Binding at this site poses a double problem. The surface mixes charged and polar side chains, which call for matched partners, with small hydrophobic patches of leucine, methionine and valine, and the loops and strands between them expose backbone groups that can be hydrogen-bonded. A binder must serve all three without burying a charge that nothing answers. The site belongs to nicotinamide-nucleotide amidohydrolase PncC from Alphaproteobacteria bacterium MarineAlpha11_Bin1, and the binder is a helical miniprotein of 87 residues. Every structure and every binding effect described here is computed; none has been measured.

Target sequence: MIDKNVRTAAQVLIANCLEAGLMVTTVESCTGGLVAASLTEIPGSSAVLDRGFVTYTNEAKNELVDVPMKLFSKVGAVSEEVARAMAVGGIENSRADISVGITGVAGPGQSENKLAGLVHICAARKNTEVLHECCMFVGDRAAVRKASVLKAFELISRLL

Starting binder: QNFPRDEVRYLEDFIARLERTDPASASKLAQVLDLAQNGLNYSREEYELTLQFIRQVFTENGNEEGLEIFARLLRQAYEQQLREEAQ

Predicted complex (target, then binder):
């Protein structure tokens, strides 16, 4: 069952993107496709969502959205640099005007010596500065994933 | 990291008690304590967010002594990370 707060936020975002005439692409890791799925819950979302990438492995991030392999050994997949590269790669590999990249640790355990709940989210728009937020979300795996979806919507909205 | 045993035990005891009422926060604090003892790999922003989380949980539970201890141990671990990166 899709969370009602997420559905409401998705409705607002879809409406605003339609009004602006802008399309969105998602590049997801720890959220597993939930950002895209939440958007597709909204009737008419096909006019806004161009595509979603689920880049769960480092190789998938490289192959699907051109994240440089060297970043993973230098800074790790859970990093601002990788989230930024994911968002930019989403723009370059889609027809969207705005792309959001999400990489982090949903939990319950740590990953890359980083705490569960630590999530980097970037949103990119063509010819605009990339927005980044480093988040420390509370709660369990489901709560962290839900909070990441809502933050992604917020960052997309800030670029409209 | 050579943290004083009594301080680590104090934090572990608090975390064990917290697990009964807020198991998600307790699990996360245990992870932070483990990472601080075994070495951090944090950006400054990640360090500051982790410290903010610690402050929130300890303040909500009225444990100012635990907050002071944990914040100091985390800062020591972060400073050690920075020294090692400078070499």
């Amino acid at each position: 069952m899709i969370d009602k707060n997420v559905r409401t936020a998705a409705q607002v975002l879809i409406a605003n993107c339609l009004e602006a005439g802008l399309m969105v692409t998602t590049v997801e890791s720890c959220t597993g496709g939930l950002v895209a799925a939440s958007l597709t819950e909204i009737p008419g979302s096909s006019a806004v969502l161009d595509r979603g990438f689920v880049t769960y492995t480092n190789e998938a991030k490289n192959e699907l959205v051109d994240v440089p392999m060297k970043l993973f050994s230098k800074v790790g997949a859970v990093s601002e640099e990788v989230a930024r590269a994911m968002a930019v790669g989403g723009i370059e590999n889609s027809r969207a005007d705005i792309s959001v990249g999400i990489t982090g640790v949903a939990g319950p355990g740590q990953s890359e010596n980083k705490l569960a709940g630590l999530v980097h989210i970037c949103a990119a728009r063509k010819n605009t500065e990339v927005l980044h937020e480093c988040c420390m979300f509370v709660g369990d795996r489901a709560a962290v994933r839900k909070a990441s979806v809502l933050k992604a919507f917020e960052l997309i909205s800030r670029l409209l | 990291q050579n943290f004083p045993r009594d301080e680590v035990r104090y934090l572990e005891d608090f975390i064990a008690r917290l697990e009964r009422t807020d198991p998600a926060s307790a699990s996360k604090l245990a992870q932070v304590l483990d990472l601080a003892q075994n070495g951090l790999n944090y950006s400054r922003e990640e360090y500051e967010l982790t410290l903010q989380f610690i402050r929130q949980v300890f303040t909500e539970n009225g444990n100012e002594e635990g907050l002071e201890i944990f914040a100091r141990l985390l800062r020591q671990a972060y400073e050690q990370q920075l020294r090692e990166e400078a070499q």

In the starting model, helix 2 of the binder lies along the target's loops: Lys28 and Gln31 hydrogen-bond to target backbone, while Val32 and Leu35 pack nearby. Helix 3 contributes Glu46, which pairs with the target's Lys114, and Leu49, which sits against Cys134 and Cys135. Each mutant below is compared with the parent, the best design so far, and replaces it only if it is predicted to bind better.

Variant E85Q behaves, by prediction, as a binder equivalent to the parent, which is retained. Residue 85 lies in helix 4 of the binder and has no steady contact with the target as either Glu or Gln. Binder Leu49 gains packing on the target's Met136, but this brings no predicted benefit. The neutral result probably reflects the distance of residue 85 from the interface.

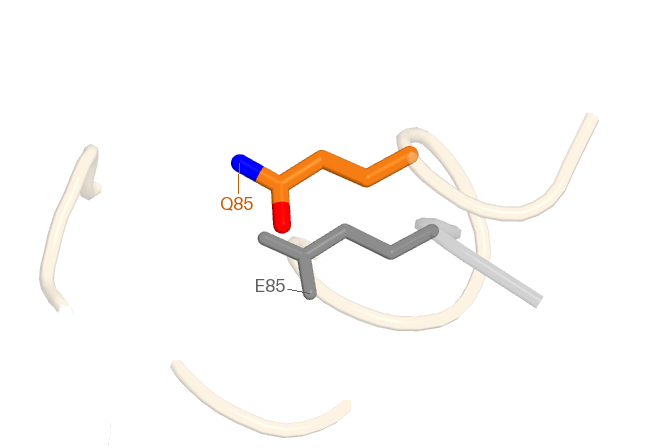
Close-up of E85Q, with the old side chain in gray and the new one in orange; target residues would be blue, but none is close enough to be drawn. The close-ups each come from a single predicted structure, whose polar contacts are dashed; a bond that most other predictions lack is treated as absent in the text.

For S27N/Y42L, the predicted affinity shows a large improvement over the parent, and the double mutant becomes the new parent. In helix 2, Ser27 has no steady target contact, whereas Asn27 hydrogen-bonds through its side chain to the backbone of the target's Pro108. In the loop that follows, Tyr42 packs on the target's Lys114, and Leu42 gives that contact up. Binder Gln31 gains packing on Gln110, while Lys28 loses its packing on Leu115. The new hydrogen bond may contribute, but the mutations arrive together and this mutant cannot apportion the gain.

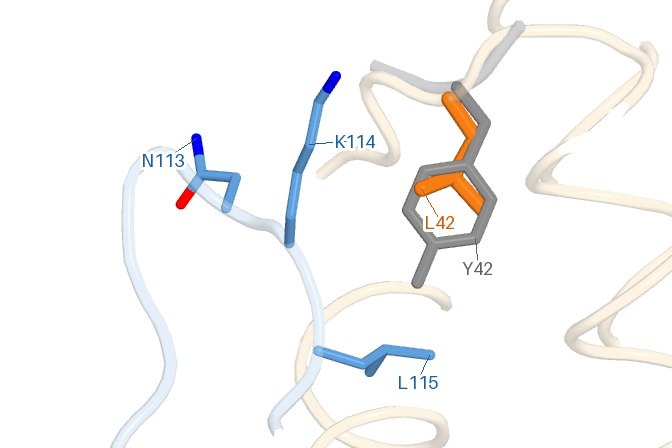
Close-up of Y42L near target residues Asn113, Lys114 and Leu115.

In silico, the affinity of the E46Q variant declines sharply relative to the parent, which stays in place. In helix 3 of the parent, Glu46 packs on the target's Lys114, Leu118 and His120, forms a salt bridge with Lys114 and hydrogen-bonds to His120. For Gln46 the model offers no reliable placement, so its contacts cannot be read. Gln is close to Glu in size but carries no charge, so the likeliest loss is the salt bridge.

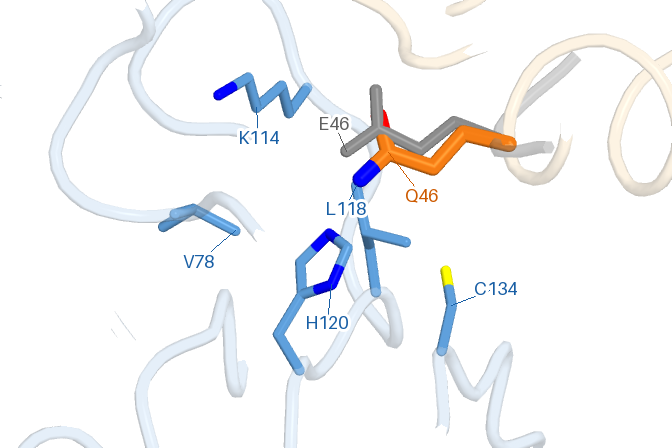
Close-up of E46Q with target residues Val78, Lys114, Leu118, His120 and Cys134.

What L49Q does to predicted binding is strengthen it, plainly though not dramatically, and the mutant becomes the parent. Leu49, in helix 3, packs on the target's Cys134 and Cys135; Gln49 keeps only Cys134. Around it, the Lys28 side chain exchanges a hydrogen bond to the backbone of Ala116 for one to the backbone of Gly139 and packs on Ala116, Phe53 gains packing on Met136, and Leu35 loses Leu115. A polar side chain may simply suit this position better than a greasy one, although the contacts at residue 49 itself do not show why.

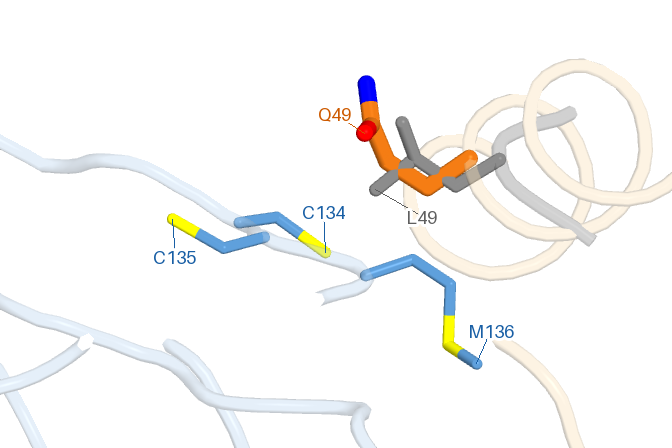
Close-up of L49Q beside target residues Cys134, Cys135 and Met136.

Turning to V32I/L35K, the pair is predicted to hurt binding to the target badly, and the parent is kept. Both residues lie in helix 2. Ile32 packs on the target's Leu115 just as Val32 does. Leu35 packs on Gln110, Asn113 and Lys114; Lys35 instead hydrogen-bonds to Gln110 and Asn113 and packs on Asn113, Lys114 and Leu115. Binder Glu46 loses its packing on Lys114. One plausible cost is the placing of a second positive charge beside Lys114, but the mutations are not separated.

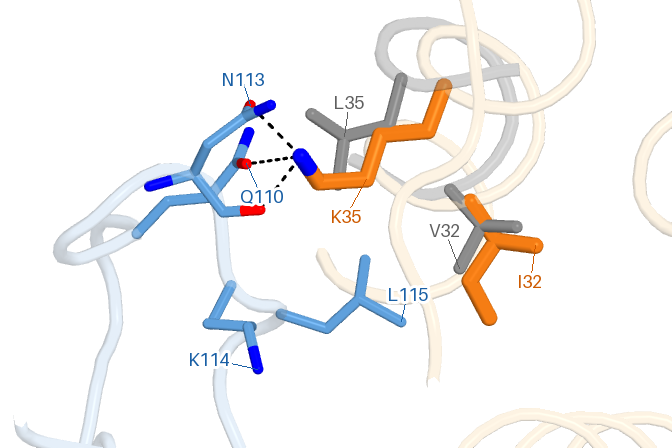
Close-up of V32I/L35K with target residues Gln110, Asn113, Lys114 and Leu115.

With V32L/L35A, the binder is likely looser than the parent, a plain predicted loss, and the mutant is not carried forward. Leu32 preserves the packing on the target's Leu115. Ala35, by contrast, has no steady target contact where Leu35 packs on Gln110, Asn113 and Lys114. Ala is probably too small to cover this patch, although a contribution from the change at residue 32 cannot be excluded.

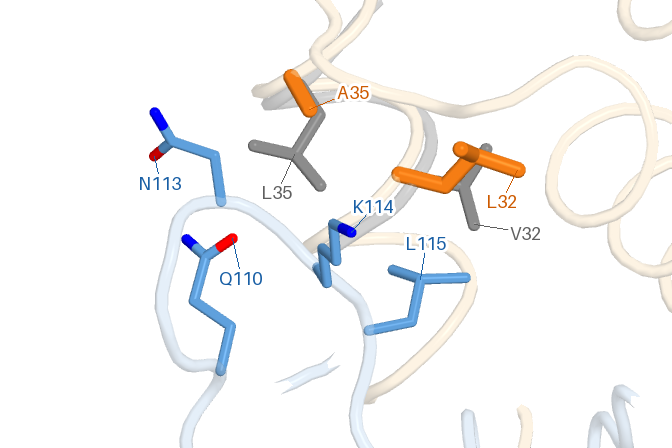
Close-up of V32L/L35A with target residues Gln110, Asn113, Lys114 and Leu115.

Variant L42Y behaves as a severely compromised binder in the predictions, and the parent stands. This mutation restores the starting residue in the present background. Leu42 only grazes the target's Asn113 and Lys114, whereas Tyr42 packs on Lys114. Meanwhile Ala24 loses Asp140, and Lys28 gives up Ala116 and Met136 for Leu115. The bulkier aromatic ring may gain its own contact at the expense of those made by helix 2. Here residue 42 changes alone, so Leu is favored over Tyr at this position, at least in this background.

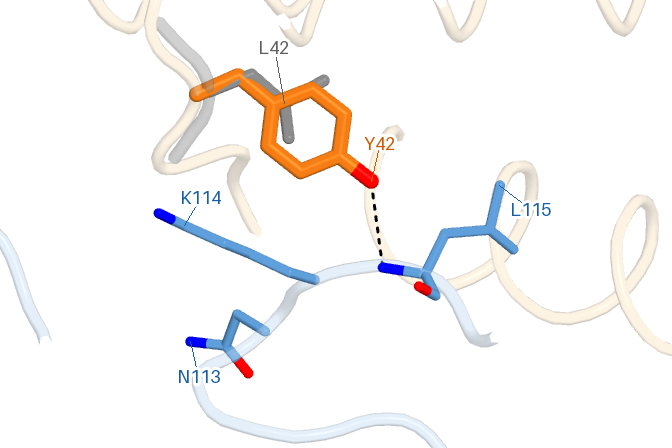
Close-up of L42Y near target residues Asn113, Lys114 and Leu115.

For K28G/E46A, the predicted affinity falls far below that of the parent, which is retained. Lys28 packs on the target's Ala116 and Met136, and its side chain hydrogen-bonds to the backbone of Phe137 and Gly139; Glu46 holds Lys114 and His120. Neither replacement can be placed with confidence. Gly and Ala have no polar side chain with which to replace these interactions, which probably accounts for much of the loss, but the share of each mutation is unknown.

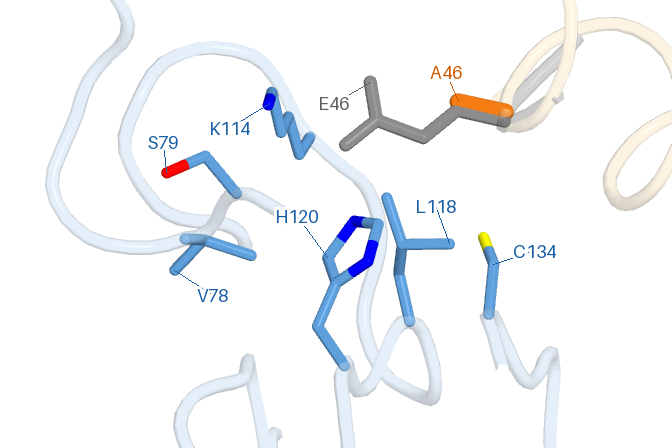
Close-up of E46A, laid onto the pose of the earlier design, with target residues Val78, Ser79, Lys114, Leu118, His120 and Cys134.

In silico, the affinity of the Q49M variant drops a long way relative to the parent, which remains. Gln49 packs on the target's Cys134; Met49 packs on Cys135 and Met136 instead. Lys28 loses its packing on Ala116 and trades its hydrogen bond to the backbone of Gly139 for one to that of Ala116, Ala24 loses Asp140, and Leu35 gains Leu115. Again the polar side chain is preferred to a hydrophobic one, and again the local contacts do not fully explain it.

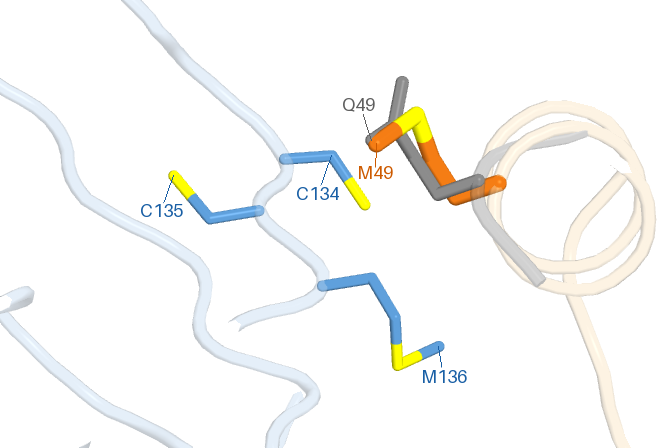
Close-up of Q49M beside target residues Cys134, Cys135 and Met136.

What E45G does to predicted binding is weaken it, by a plain margin, so the parent is unchanged. Glu45, in helix 3, packs on the target's Cys134 despite lying close to the like charge of Glu80. Gly45 hardly reaches Cys134. Removing the unfavorable charge does not pay, perhaps because Gly has no side chain with which to keep the packing.

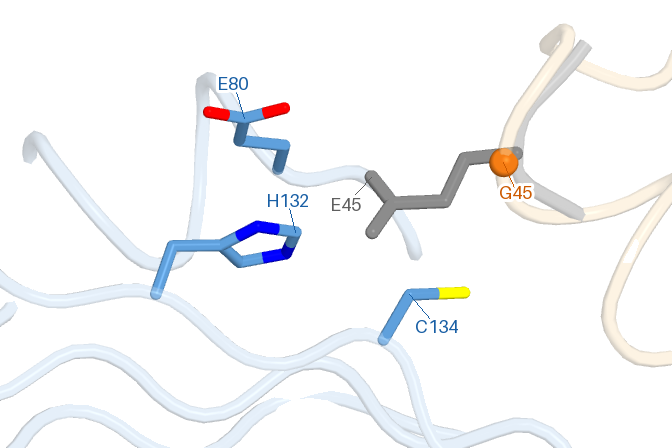
Close-up of E45G with target residues Glu80, His132 and Cys134.

Consider next F53S, which is predicted to hurt binding to the target severely; the parent is kept. Phe53, in helix 3, packs on the target's Met136 and Val138, and Ser53 retains only Met136. Lys28 also loses its packing on Ala116 and its hydrogen bond to the backbone of Gly139, while Leu35 gains Leu115. Ser is small and polar, and probably a poor substitute against this hydrophobic pair.

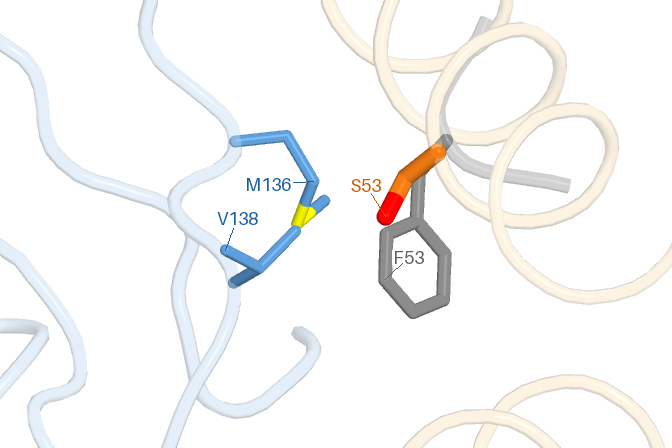
Close-up of F53S beside target residues Met136 and Val138.

With F53M, the binder is again likely much looser than the parent, which is not replaced. Met53 is hydrophobic, yet it too packs on the target's Met136 and loses Val138. Lys28 picks up Val138 but loses Ala116, Met136 and its hydrogen bond to the backbone of Phe137; Leu35 gains Leu115. Hydrophobicity alone thus seems insufficient, and the broad aromatic ring of Phe may be what spans both residues.

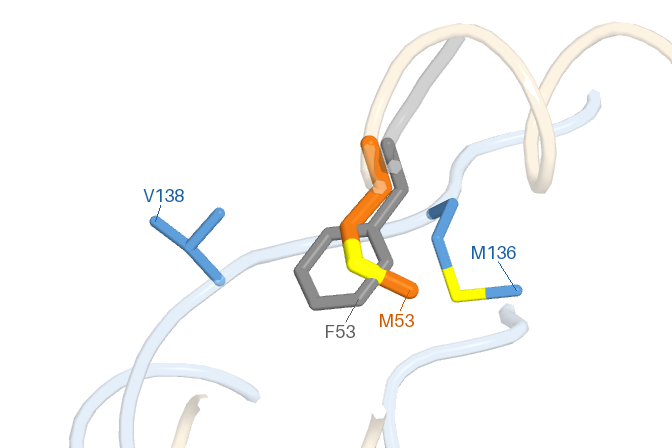
Close-up of F53M beside target residues Met136 and Val138.

Variant N27R/E45P behaves as a badly compromised binder by prediction, and the parent is retained. Arg27 loses the hydrogen bond that Asn27 makes to the backbone of the target's Pro108, while Pro45 still packs on Cys134. Lys28 loses its packing on Ala116 and exchanges its hydrogen bond to the backbone of Gly139 for one to that of Ala116; Ala24 loses Asp140, and Leu35 gains Leu115. The lost hydrogen bond is a reasonable suspect, but Pro is also poorly tolerated within helices, and the two effects are not separated.

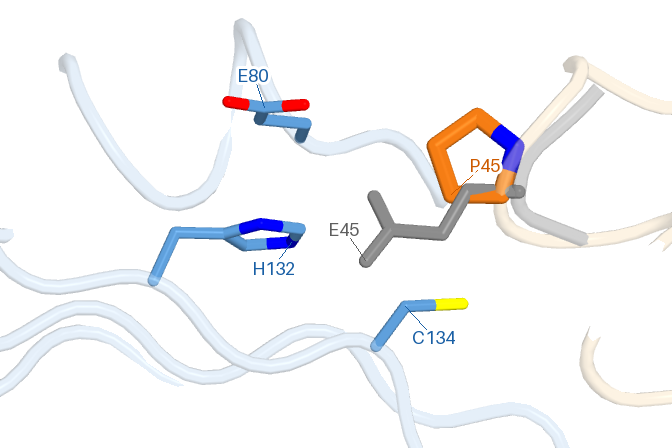
Close-up of E45P with target residues Glu80, His132 and Cys134.

For Q56R, the predicted affinity shows a large decline from the parent, which stays. Residue 56, in helix 3, makes only marginal contact with the target's Val138, as Gln and as Arg alike. The contacts do not explain the size of the loss.

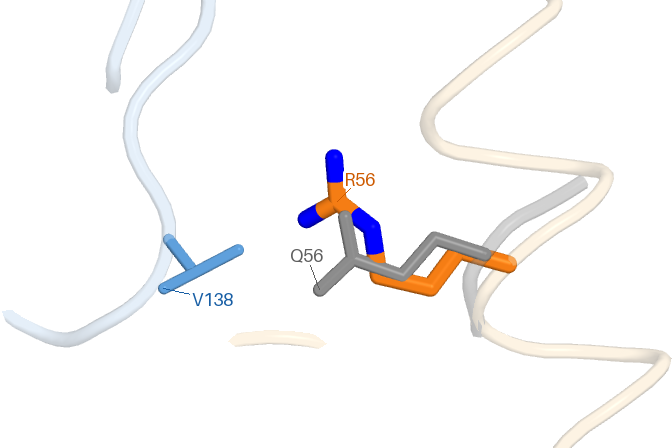
Close-up of Q56R near target residue Val138.

In silico, the affinity of the K28Q variant improves plainly over the parent, and the mutant becomes the new parent. Lys28 packs on the target's Ala116 and Met136 and hydrogen-bonds to the backbone of Phe137 and Gly139. Gln28 keeps all of this and adds a hydrogen bond to the backbone of Ala116. A neutral polar side chain probably serves these backbone groups without the cost of burying a charge.

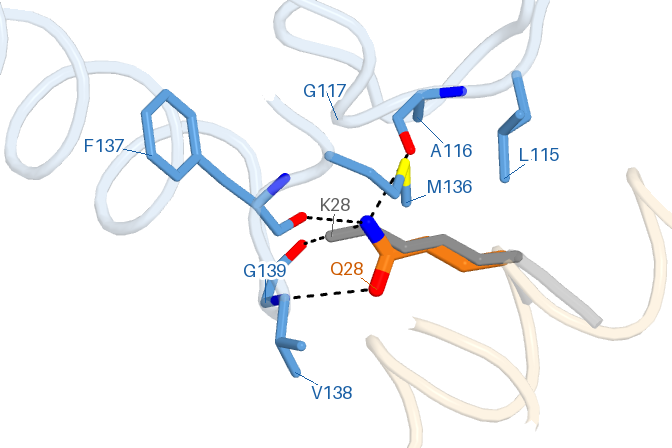
Close-up of K28Q with target residues Leu115, Ala116, Gly117, Met136, Phe137, Val138 and Gly139.

What L73M does to predicted binding is leave it about as it is, and the parent is kept. Residue 73 lies in helix 4 and has no steady target contact before or after the mutation, which fits the absence of an effect.

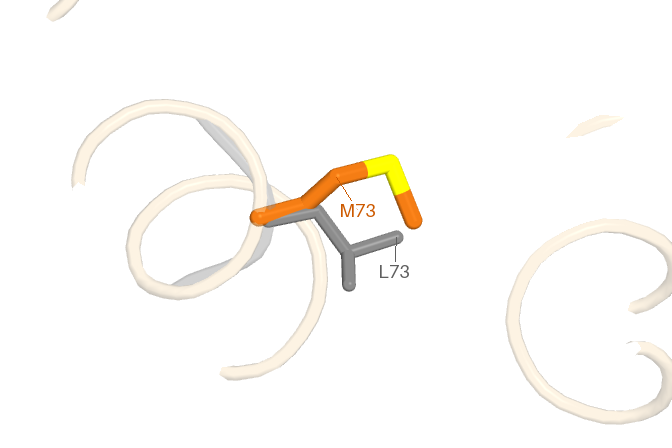
Close-up of L73M, where no target residue is close enough to be drawn.

The best design overall is therefore the K28Q mutant, which carries S27N, K28Q, Y42L and L49Q relative to the start and is predicted to bind far better than it.

Final binder: QNFPRDEVRYLEDFIARLERTDPASANQLAQVLDLAQNGLNLSREEYEQTLQFIRQVFTENGNEEGLEIFARLLRQAYEQQLREEAQ

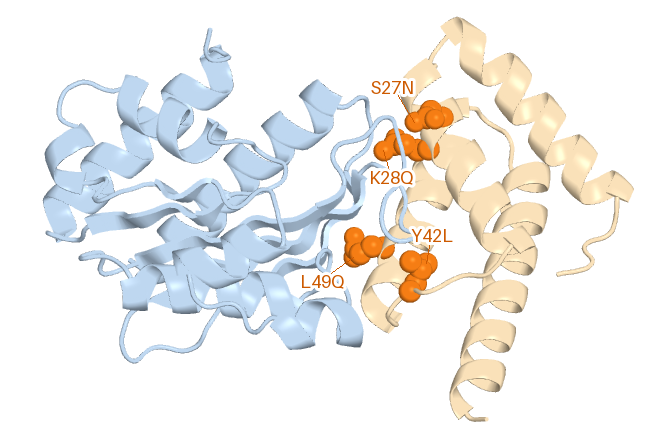
The whole final complex, with the target in pale blue, the binder in pale orange and the side chains that differ from the start as orange spheres.

Taken together, the predictions favor a binder that answers this target's exposed backbone with neutral polar side chains and its Lys114 with an acid. Gln28 reaches the backbone of Ala116, Phe137 and Gly139, and is preferred to Lys. Glu46 should keep its charge, since even Gln is costly there. Phe53 should remain aromatic against Met136 and Val138, as neither Ser nor Met replaces it. At position 49, Gln is favored over both Leu and Met, for reasons the contacts leave open, and at position 42 Leu is favored over Tyr.

Other lessons are more tentative. Leu35 appears to suit the patch around Gln110, Asn113 and Lys114, and Asn27 the backbone of Pro108, but their replacements were tested only alongside other mutations. Glu45 is better kept than cut back to Gly, despite its proximity to Glu80. Arg at position 56 is best avoided, while positions 73 and 85, away from the interface, tolerate the conservative changes tried.